User: What surface does this nanobody cover on its target, the putative ubiquitin thioesterase otu1 from Schizosaccharomyces pombe?

Target: MSSLRLRLKYENQSAVETVEANATVGSFLDLVAAKFSLPRNSIALKFGFPPQDIPLVNSDVPLSTLVSSGQQILVLKNAATSFSTNEPAKPPIPNAATKPTFPPQTEISNPPAVSHQSKNTSQDPPYVSTPIGDIALRVMPDDNSCLFRALSKPLGFSPYELREIVANQVLSNPDIYSTAILGKPSIEYASWIRKETSWGGYIELSILSSHFGVEICSVDVKTGRVDSYNPQPATGQRTYIVYSGIHYDLAALAAVLWDTDVDVVLFDASDVTITPYVQQLASLLKNMHYYTDTASFSIRCTICGTGLVGEKDATAHALATGHTQFGEY

Starting nanobody: DVQLVESGGGLVQPGGSLRLSCAASGFTFSHYYVGWFRQAPGKEREFIGAISGGGSYTYYAVSEKGRFTISRDNSKNTLYLQMNSLRPEDTAVYYCAADFGTSYEWRSPTAYDYWGQGTLVTVSS

Folding the sequences together gives this model.
């Protein structure tokens, strides 16, 4: 195959780039430096979830030996190059961002081309009806704190506070959270997870579920797989998050679909009926293509970088956002 | 006591620019998302945009993209809204609000825990 399609994410910017299959790490690094106007020697690249370093010291290595088409590449700016080869292995590869059906999250870029107000913002969330009520998706802001934001309601702490709890647990238990587990020294990991631009993943889920004594179940939209963290929780309580490729959202029992204040977000961990209901929600989301699959994108919006499949998606994007400039993916 | 105080509103001609400020006190400003809303006469409160605690992420309503810029200065505990190319339709009371992170619907007024009193912006000849 002759090319790799990769989603590049730098802070709150994203872009999809197509590189030749024989592209080297060095040539890719040059492309990334030019794309984001960054000094080449200040760039770190990570891929996968949790993010793993792309080794930059061997610039002649073909990129295709390290990453696969459709993967997201995180671009980070460091003061000096520092490479770590010790990384935790875990969760499946995220793909480029496809946003939920809620009104768009946008960065500063271009005004809408059309004077349509934002489309109707009072849409019902995705949900499934069950014998116990409606299980609904509660969508988190599209940023790297989405895991922590999704857990804020069930655990009762802000994303910042949850990151601090993780950092403190890592520092207080260095024998458990060793370099072998974390992929870097515990002091460096703690500093890293405190940054709002750092992704949370399975390490954070393990720490938070143990710390609060709550089972956390992550339900993957694309596969329906359920990953359970702390399955015998001391509190006897369970919460559900929904993983859509590069984003976490919360599953809630919604007594009133449009009123999140009355949601039930903690369930009896012994109740075997809830997980199948959340899996029904995941199946609905899969059918709505509420997940990222950058390997299938054929065009992109040149204004916001969103990957799109075909002219129908481009038309829908233009109607929703007002962006009418598209290029090949 | 949590307080948010908007300032910088006033009368401005169409096509002009205005910068609003929101001074925050009584909480650790840098930990929380803060945002701007506006309410025109006879209308519901409308989301303009929001910014993350450290300032790394900004969000805008689609209709405001390109004309308005949200920023924050955590050393001064201040949120800003730069408004350019103002139109008579931008006439409204502008509010800042703080989201302590326990709500899901961050584009809705119901997601925000604390509100300022608002500052009036009038765009007219």
């Amino acid at each position: 195959m002759s090319s790799l399609r990769l989603r590049l994410k730098y802070e709150n910017q994203s872009a999809v780039e197509t590189v030749e299959a024989n592209a080297t790490v060095g040539s890719f690094l040059d492309l990334v430096a030019a794309k984001f106007s960054l000094p080449r020697n200040s760039i770190a690249l990570k891929f996968g979830f949790p993010p793993q370093d792309i080794p930059l010291v061997n610039s002649d290595v073909p990129l295709s030996t390290l990453v696969s088409s459709g993967q997201q590449i995180l671009v980070l700016k460091n003061a000096a190059t520092s490479f770590s080869t010790n990384e935790p292995a875990k969760p499946p590869i995220p793909n480029a961002a496809t946003k939920p059906t809620f009104p768009p999250q946008t960065e500063i870029s271009n005004p809408p081309a059309v004077s349509h107000q934002s489309k109707n913002t009072s849409q019902d969330p995705p949900y499934v009806s069950t014998p116990i009520g409606d299980i609904a998706l509660r969508v988190m802001p599209d940023d790297n704190s989405c895991l922590f934001r999704a857990l804020s309601k069930p655990l009762g702490f802000s994303p910042y506070e949850l990151r601090e709890i993780v950092a403190n647990q890592v520092l207080s238990n260095p024998d458990i959270y060793s370099t072998a587990i974390l992929g870097k020294p515990s002091i460096e990991y703690a500093s890293w997870i405190r940054k709002e631009t750092s992704w949370g993943g399975y390490i954070e889920l393990s720490i938070l579920s143990s710390h609060f004594g709550v089972e956390i179940c992550s339900v993957d939209v694309k596969t329906g797989r359920v990953d359970s963290y702390n399955p015998q929780p001391a509190t006897g309580q369970r919460t559900y998050i929904v993983y859509s490729g590069i984003h976490y959202d919360l599953a809630a029992l919604a007594a009133v679909l449009w009123d999140t204040d009355v949601d039930v977000v903690l369930f009896d961990a012994s109740d075997v009926t809830i997980t199948p209901y959340v899996q029904q929600l995941a199946s609905l989301l899969k059918n709505m293509h509420y997940y990222t699959d950058t390997a299938s994108f054929s065009i992109r919006c040149t204004i916001c970088g969103t990957g799109l499949v075909g002219e129908k998606d481009a038309t829908a994007h233009a109607l929703a956002t007002g962006h009418t400039q598209f290029g090949e993916y | 006591d949590v307080q948010l105080v908007e300032s910088g509103g006033g009368l401005v001609q169409p096509g002009g620019s205005l910068r609003l400020s929101c001074a925050a006190s009584g909480f650790t400003f840098s930990h929380y998302y803060v945002g701007w809303f506006r309410q025109a006469p006879g209308k519901e409160r409308e989301f303009i945009g929001a910014i993350s605690g450290g300032g790394s992420y900004t969000y805008y309503a689609v209709s405001e993209k390109g004309r308005f810029t949200i920023s924050r200065d955590n050393s001064k505990n201040t949120l800003y809204l730069q408004m350019n190319s103002l139109r008579p339709e931008d006439t409204a009371v502008y509010y800042c609000a703080a989201d302590f992170g326990t709500s899901y619907e961050w584009r809705s007024p119901t997601a925000y825990d604390y509100w300022g009193q608002g500052t009036l912006v009038t765009v007219s000849s």

Advisor: It covers a patch of helices and loops where the target's acidic Asp143 and Glu196 and basic Arg149 mix with Met140, Pro141 and Tyr160. Numbering is sequential along each chain and follows no antibody scheme. All structures and binding changes here are computed by a prediction model, not measured.

User: What happens with Ser56 to Leu and Gly101 to Ile in the binder?

Advisor: Predicted binding is greatly reduced. Ser56 originally hydrogen-bonds to target Glu196, and the Gly101 backbone to target Ser152. The mutant cannot be placed reliably. Bulky side chains may crowd these close approaches, but neither substitution can be blamed alone.

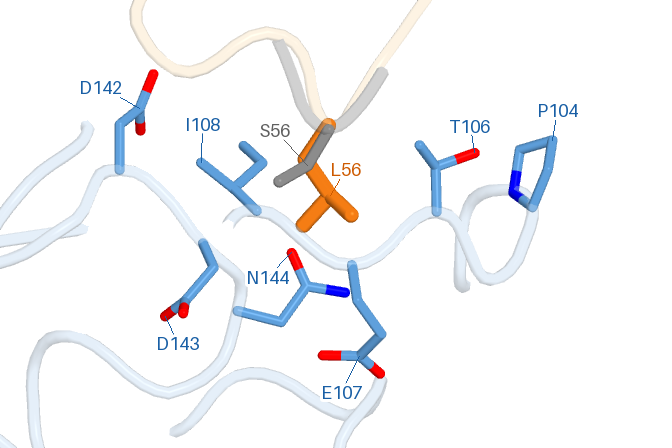
Ser56 to Leu near target Asp142, Asp143 and Asn144, with the old side chain gray, the new one orange and target residues blue. The close-ups each come from a single predicted structure, whose polar contacts are dashed; some don't hold up in repeat predictions, and the text doesn't count them.

User: Back on the starting design, what about Tyr33 to Asp, Asp99 to Met and Trp106 to Tyr?

Advisor: Predicted binding is essentially unchanged, so none is kept. Position 33 trades a hydrogen bond to target Asp143 for a salt bridge with target Arg149, while position 99 loses its bridge to that arginine. Tyr106 retains packing against target Pro141 and adds target Ser118.

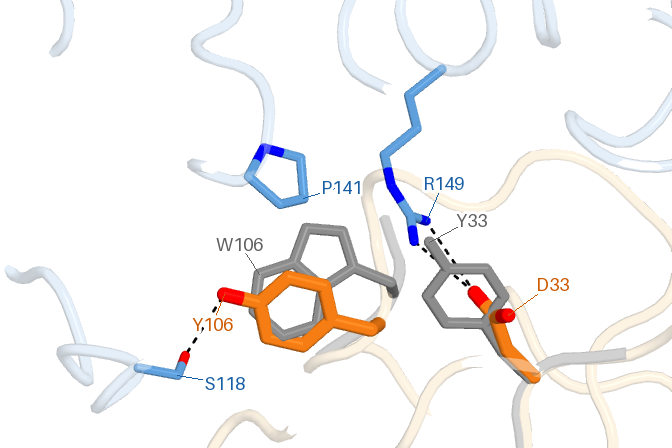
Trp106 to Tyr and Tyr33 to Asp, with target Ser118, Pro141 and Arg149.

User: And just Tyr33 to Asp with Trp106 to Tyr?

Advisor: This mutant outperforms the start in silico and becomes the best design so far. Asp33 in CDR1 pairs with target Arg149, and Tyr106 in CDR3 rests against target Ser118 and Pro141. Met99 apparently cancels the pair's benefit, though the contacts leave the reason unclear, since Asp99 loses its salt bridge here too.

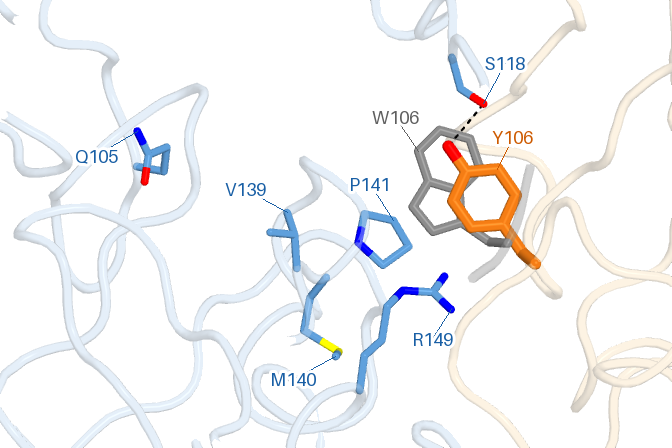
Trp106 to Tyr, with target Ser118, Met140 and Pro141.

User: From there, what do Ala98 to Lys, Tyr106 to Phe and Thr110 to Arg do?

Advisor: They leave predicted binding unchanged and are dropped. Position 98 makes no lasting contact either way, and Phe106 keeps target Pro141 but releases Ser118. Arg110 replaces a hydrogen bond to target Asp261 with salt bridges to target Asp259 and Asp261, matching that acidic loop without a net gain.

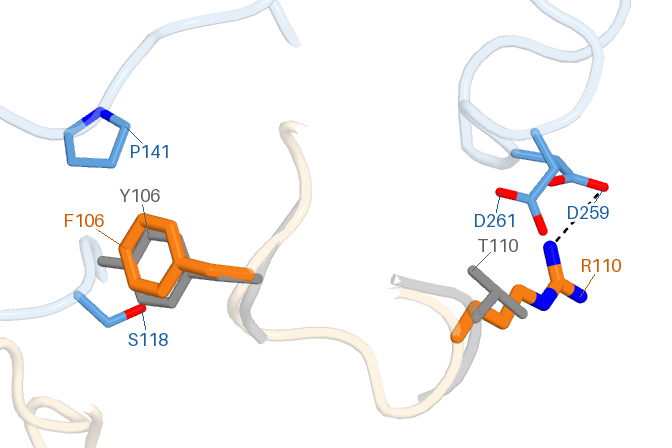
Tyr106 to Phe and Thr110 to Arg, with target Ser118, Pro141, Asp259 and Asp261.

User: How does Arg107 to Thr fare?

Advisor: Predicted binding stays about level, and Arg107 remains. The shorter CDR3 side chain loses a hydrogen bond to the backbone of target Lys119. New bonds in the shifted pose, including binder Glu105 to target Thr260, may compensate.

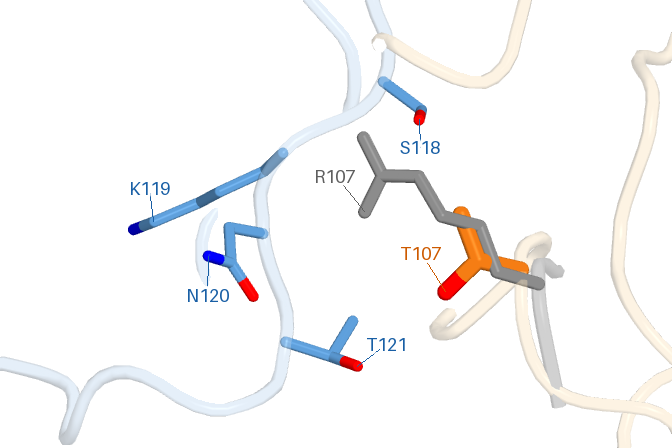
Arg107 to Thr, with target Ser118, Lys119 and Thr121.

User: What about Tyr106 to Phe and Thr110 to Arg by themselves?

Advisor: Predicted binding is again unchanged, so the pair is set aside. Arg110 bridges the same target aspartates, and Phe106 again gives up target Ser118. Omitting Lys98 makes no evident difference.

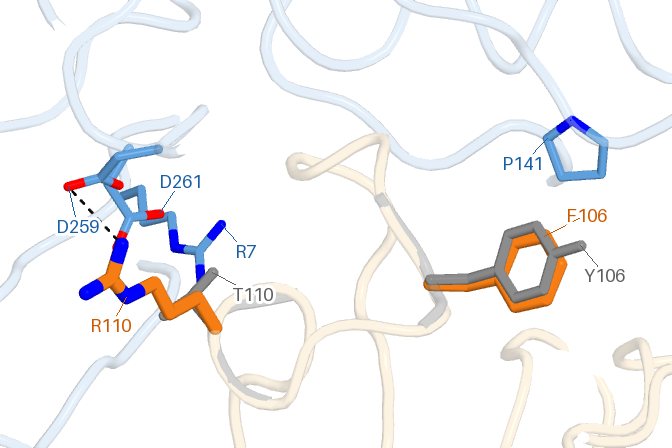
Thr110 to Arg and Tyr106 to Phe, with target Pro141, Asp259 and Asp261.

User: And Ser103 to Asp, also in CDR3?

Advisor: It roughly ties the best design so far in silico and is not kept. Serine only grazes target Asp261. Aspartate gains a salt bridge with target Lys153 but sits near the negative Asp261, so attraction and repulsion may cancel.

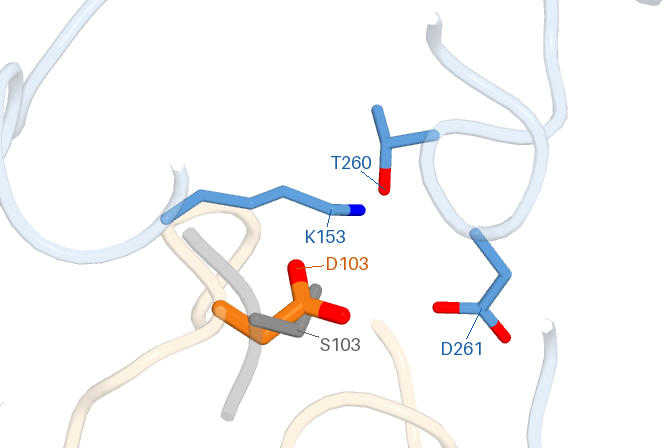
Ser103 to Asp, with target Lys153, Thr260 and Asp261.

User: What if Gly53 to Tyr accompanies Tyr106 to Phe and Thr110 to Arg?

Advisor: Predicted binding is improved, and all three carry forward. Gly53 in CDR2 hardly reaches target Glu196, whereas tyrosine lies against target Pro159, Tyr160 and Glu196 and hydrogen-bonds to target Arg163. Because the other two substitutions are neutral as a pair, Tyr53 appears decisive in this setting, probably by filling unused space.

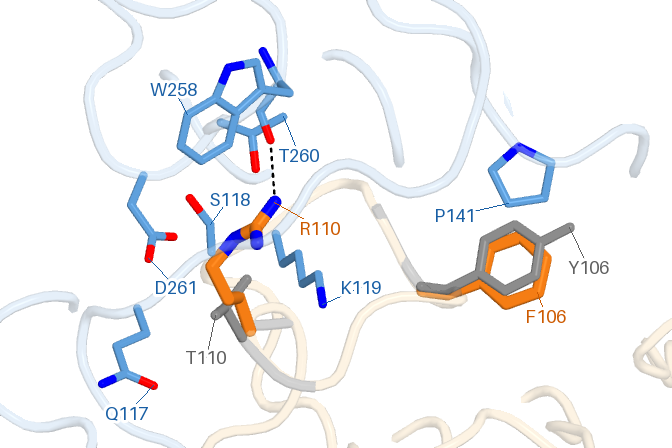
Thr110 to Arg and Tyr106 to Phe, with target Pro141, Trp258 and Asp261.

User: What comes of Asp33 to Glu with Arg110 to Leu?

Advisor: The mutant underperforms in silico and is discarded. Glu33 preserves the bridge to target Arg149, but leucine cannot pair with target Asp259 and Asp261, and binder Glu105 loses hold of target Thr260. Loosening the grip on this acidic loop is the likelier cause.

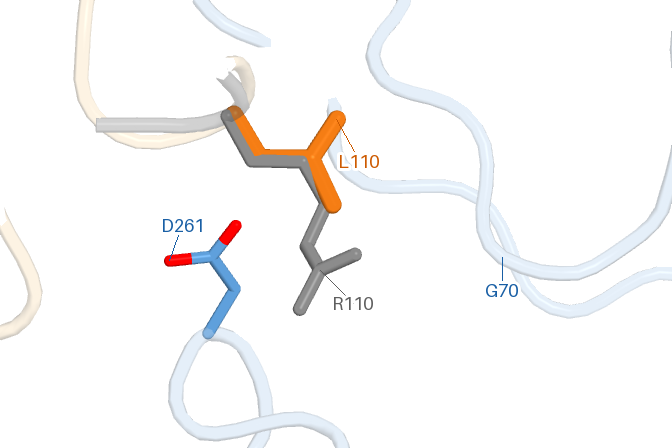
Arg110 to Leu, with target Gly70 and Asp261.

User: How about Gly54 to Glu, Val62 to Asp, Glu64 to Val and Ala98 to Lys?

Advisor: Together they improve predicted binding, giving a new best design so far. Glu54 keeps glycine's backbone bond to target Glu196 and adds packing and a bond to that residue's backbone, despite their like charges. Framework positions 62 and 64 and CDR3 position 98 have no stable target contact before or after. As the pose shifts, binder Thr102 settles against target Ser152 and Phe157. No single substitution can take the credit.

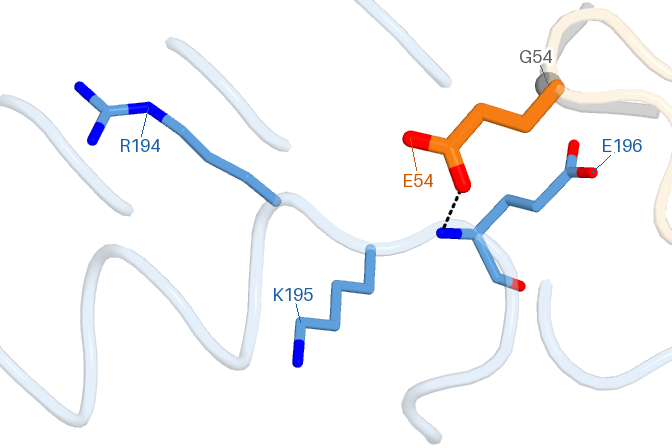
Gly54 to Glu, with target Arg194, Lys195 and Glu196.

User: What does Gly101 to Leu do?

Advisor: Predicted binding is unchanged, so glycine stays. Where glycine only skims the surface, leucine lies against target Arg5, Gly70, Gly156 and Phe157. Neighbouring binder Thr102 loses its packing, suggesting an even trade. Bulk at 101 is thus tolerated here.

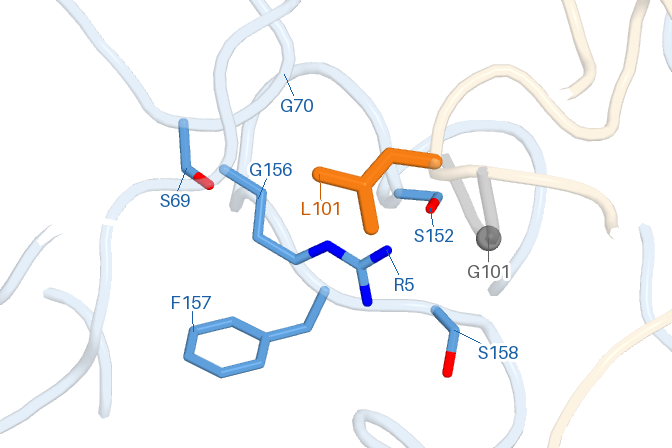
Gly101 to Leu, with target Arg5, Ser152, Gly156 and Phe157.

User: And Glu54 to Gly with Phe100 to Arg?

Advisor: Predicted binding holds steady, and neither is adopted. Gly54 retains only the backbone bond to target Glu196, while position 100 in CDR3 has no persistent contact as either residue. The extra contacts of Glu54 seem dispensable.

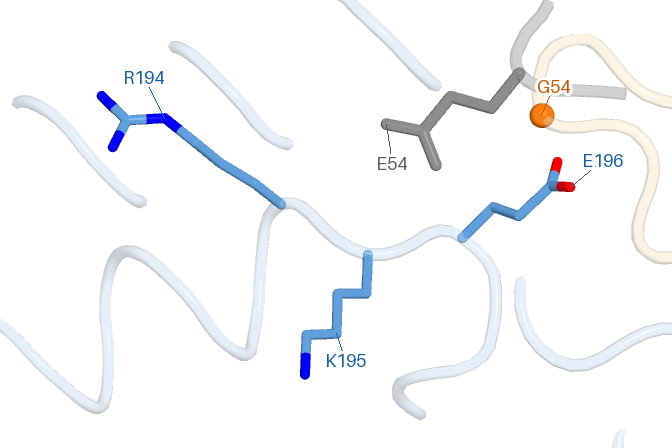
Glu54 to Gly, with target Arg194, Lys195 and Glu196.

User: What about Asp33 to Glu, Glu54 to Gly and Phe100 to Arg together?

Advisor: This mutant also performs about the same in silico and is not kept. Glu33 bridges to target Arg149 as aspartate does, so either acid seems to serve. That points further to Leu110 as the cause of the earlier reduction.

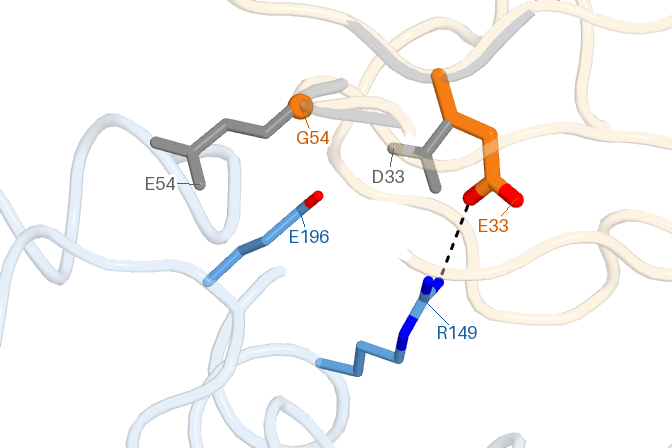
Glu54 to Gly and Asp33 to Glu, with target Arg149 and Glu196.

User: And Phe100 to Arg alone?

Advisor: Predicted binding is unchanged, so Phe100 stays. Phenylalanine has no steady partner, and arginine merely brushes target Asp261. Arg100 is therefore unlikely to be masking a cost of removing Glu54.

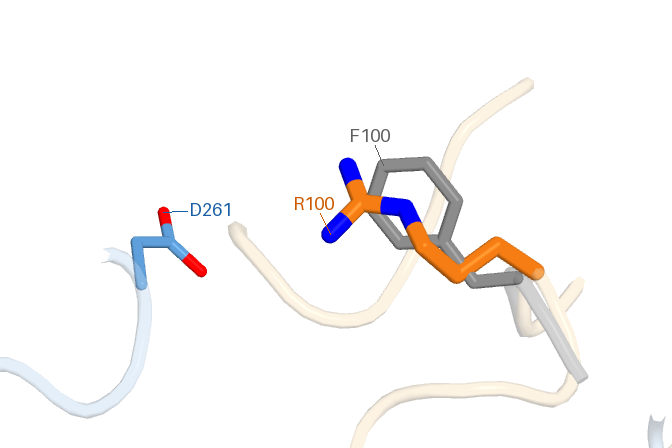
Phe100 to Arg, with target Asp261.

User: Which design is best overall, and what does this target want?

Advisor: The best carries Asp33, Tyr53, Glu54, Asp62, Val64, Lys98, Phe106 and Arg110. It far outperforms the start in silico, with a confidently predicted interface.

Its sequence: DVQLVESGGGLVQPGGSLRLSCAASGFTFSHYDVGWFRQAPGKEREFIGAISYEGSYTYYADSVKGRFTISRDNSKNTLYLQMNSLRPEDTAVYYCAKDFGTSYEFRSPRAYDYWGQGTLVTVSS

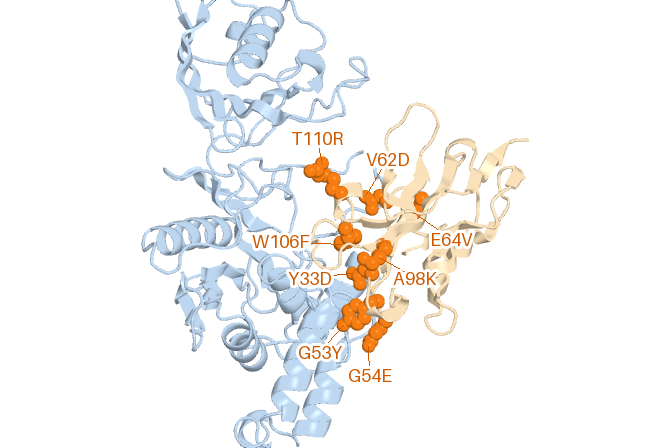
The final complex, target pale blue and binder pale orange, with side chains that differ from the start as orange spheres.

In CDR1, the predictions favor His31 against target Tyr160 and an acid at 33 facing target Arg149. In CDR2, they favor tyrosine at 53 reaching target Tyr160 and Arg163, with residues 52 to 56 hydrogen-bonding around target Glu196. Binder Tyr57 and Tyr59 cover the target loop from Pro141 to Asn144.

In CDR3, they favor Tyr104 against target Arg138, Met140 and Leu250, an aromatic ring at 106 on target Pro141, and a polar or basic residue at 110 beside target Asp261.

They disfavor leucine at 110, the combination of Leu56 and Ile101, and probably Met99. An added salt bridge or packing contact may bring no predicted gain when it approaches a like charge or displaces an existing contact.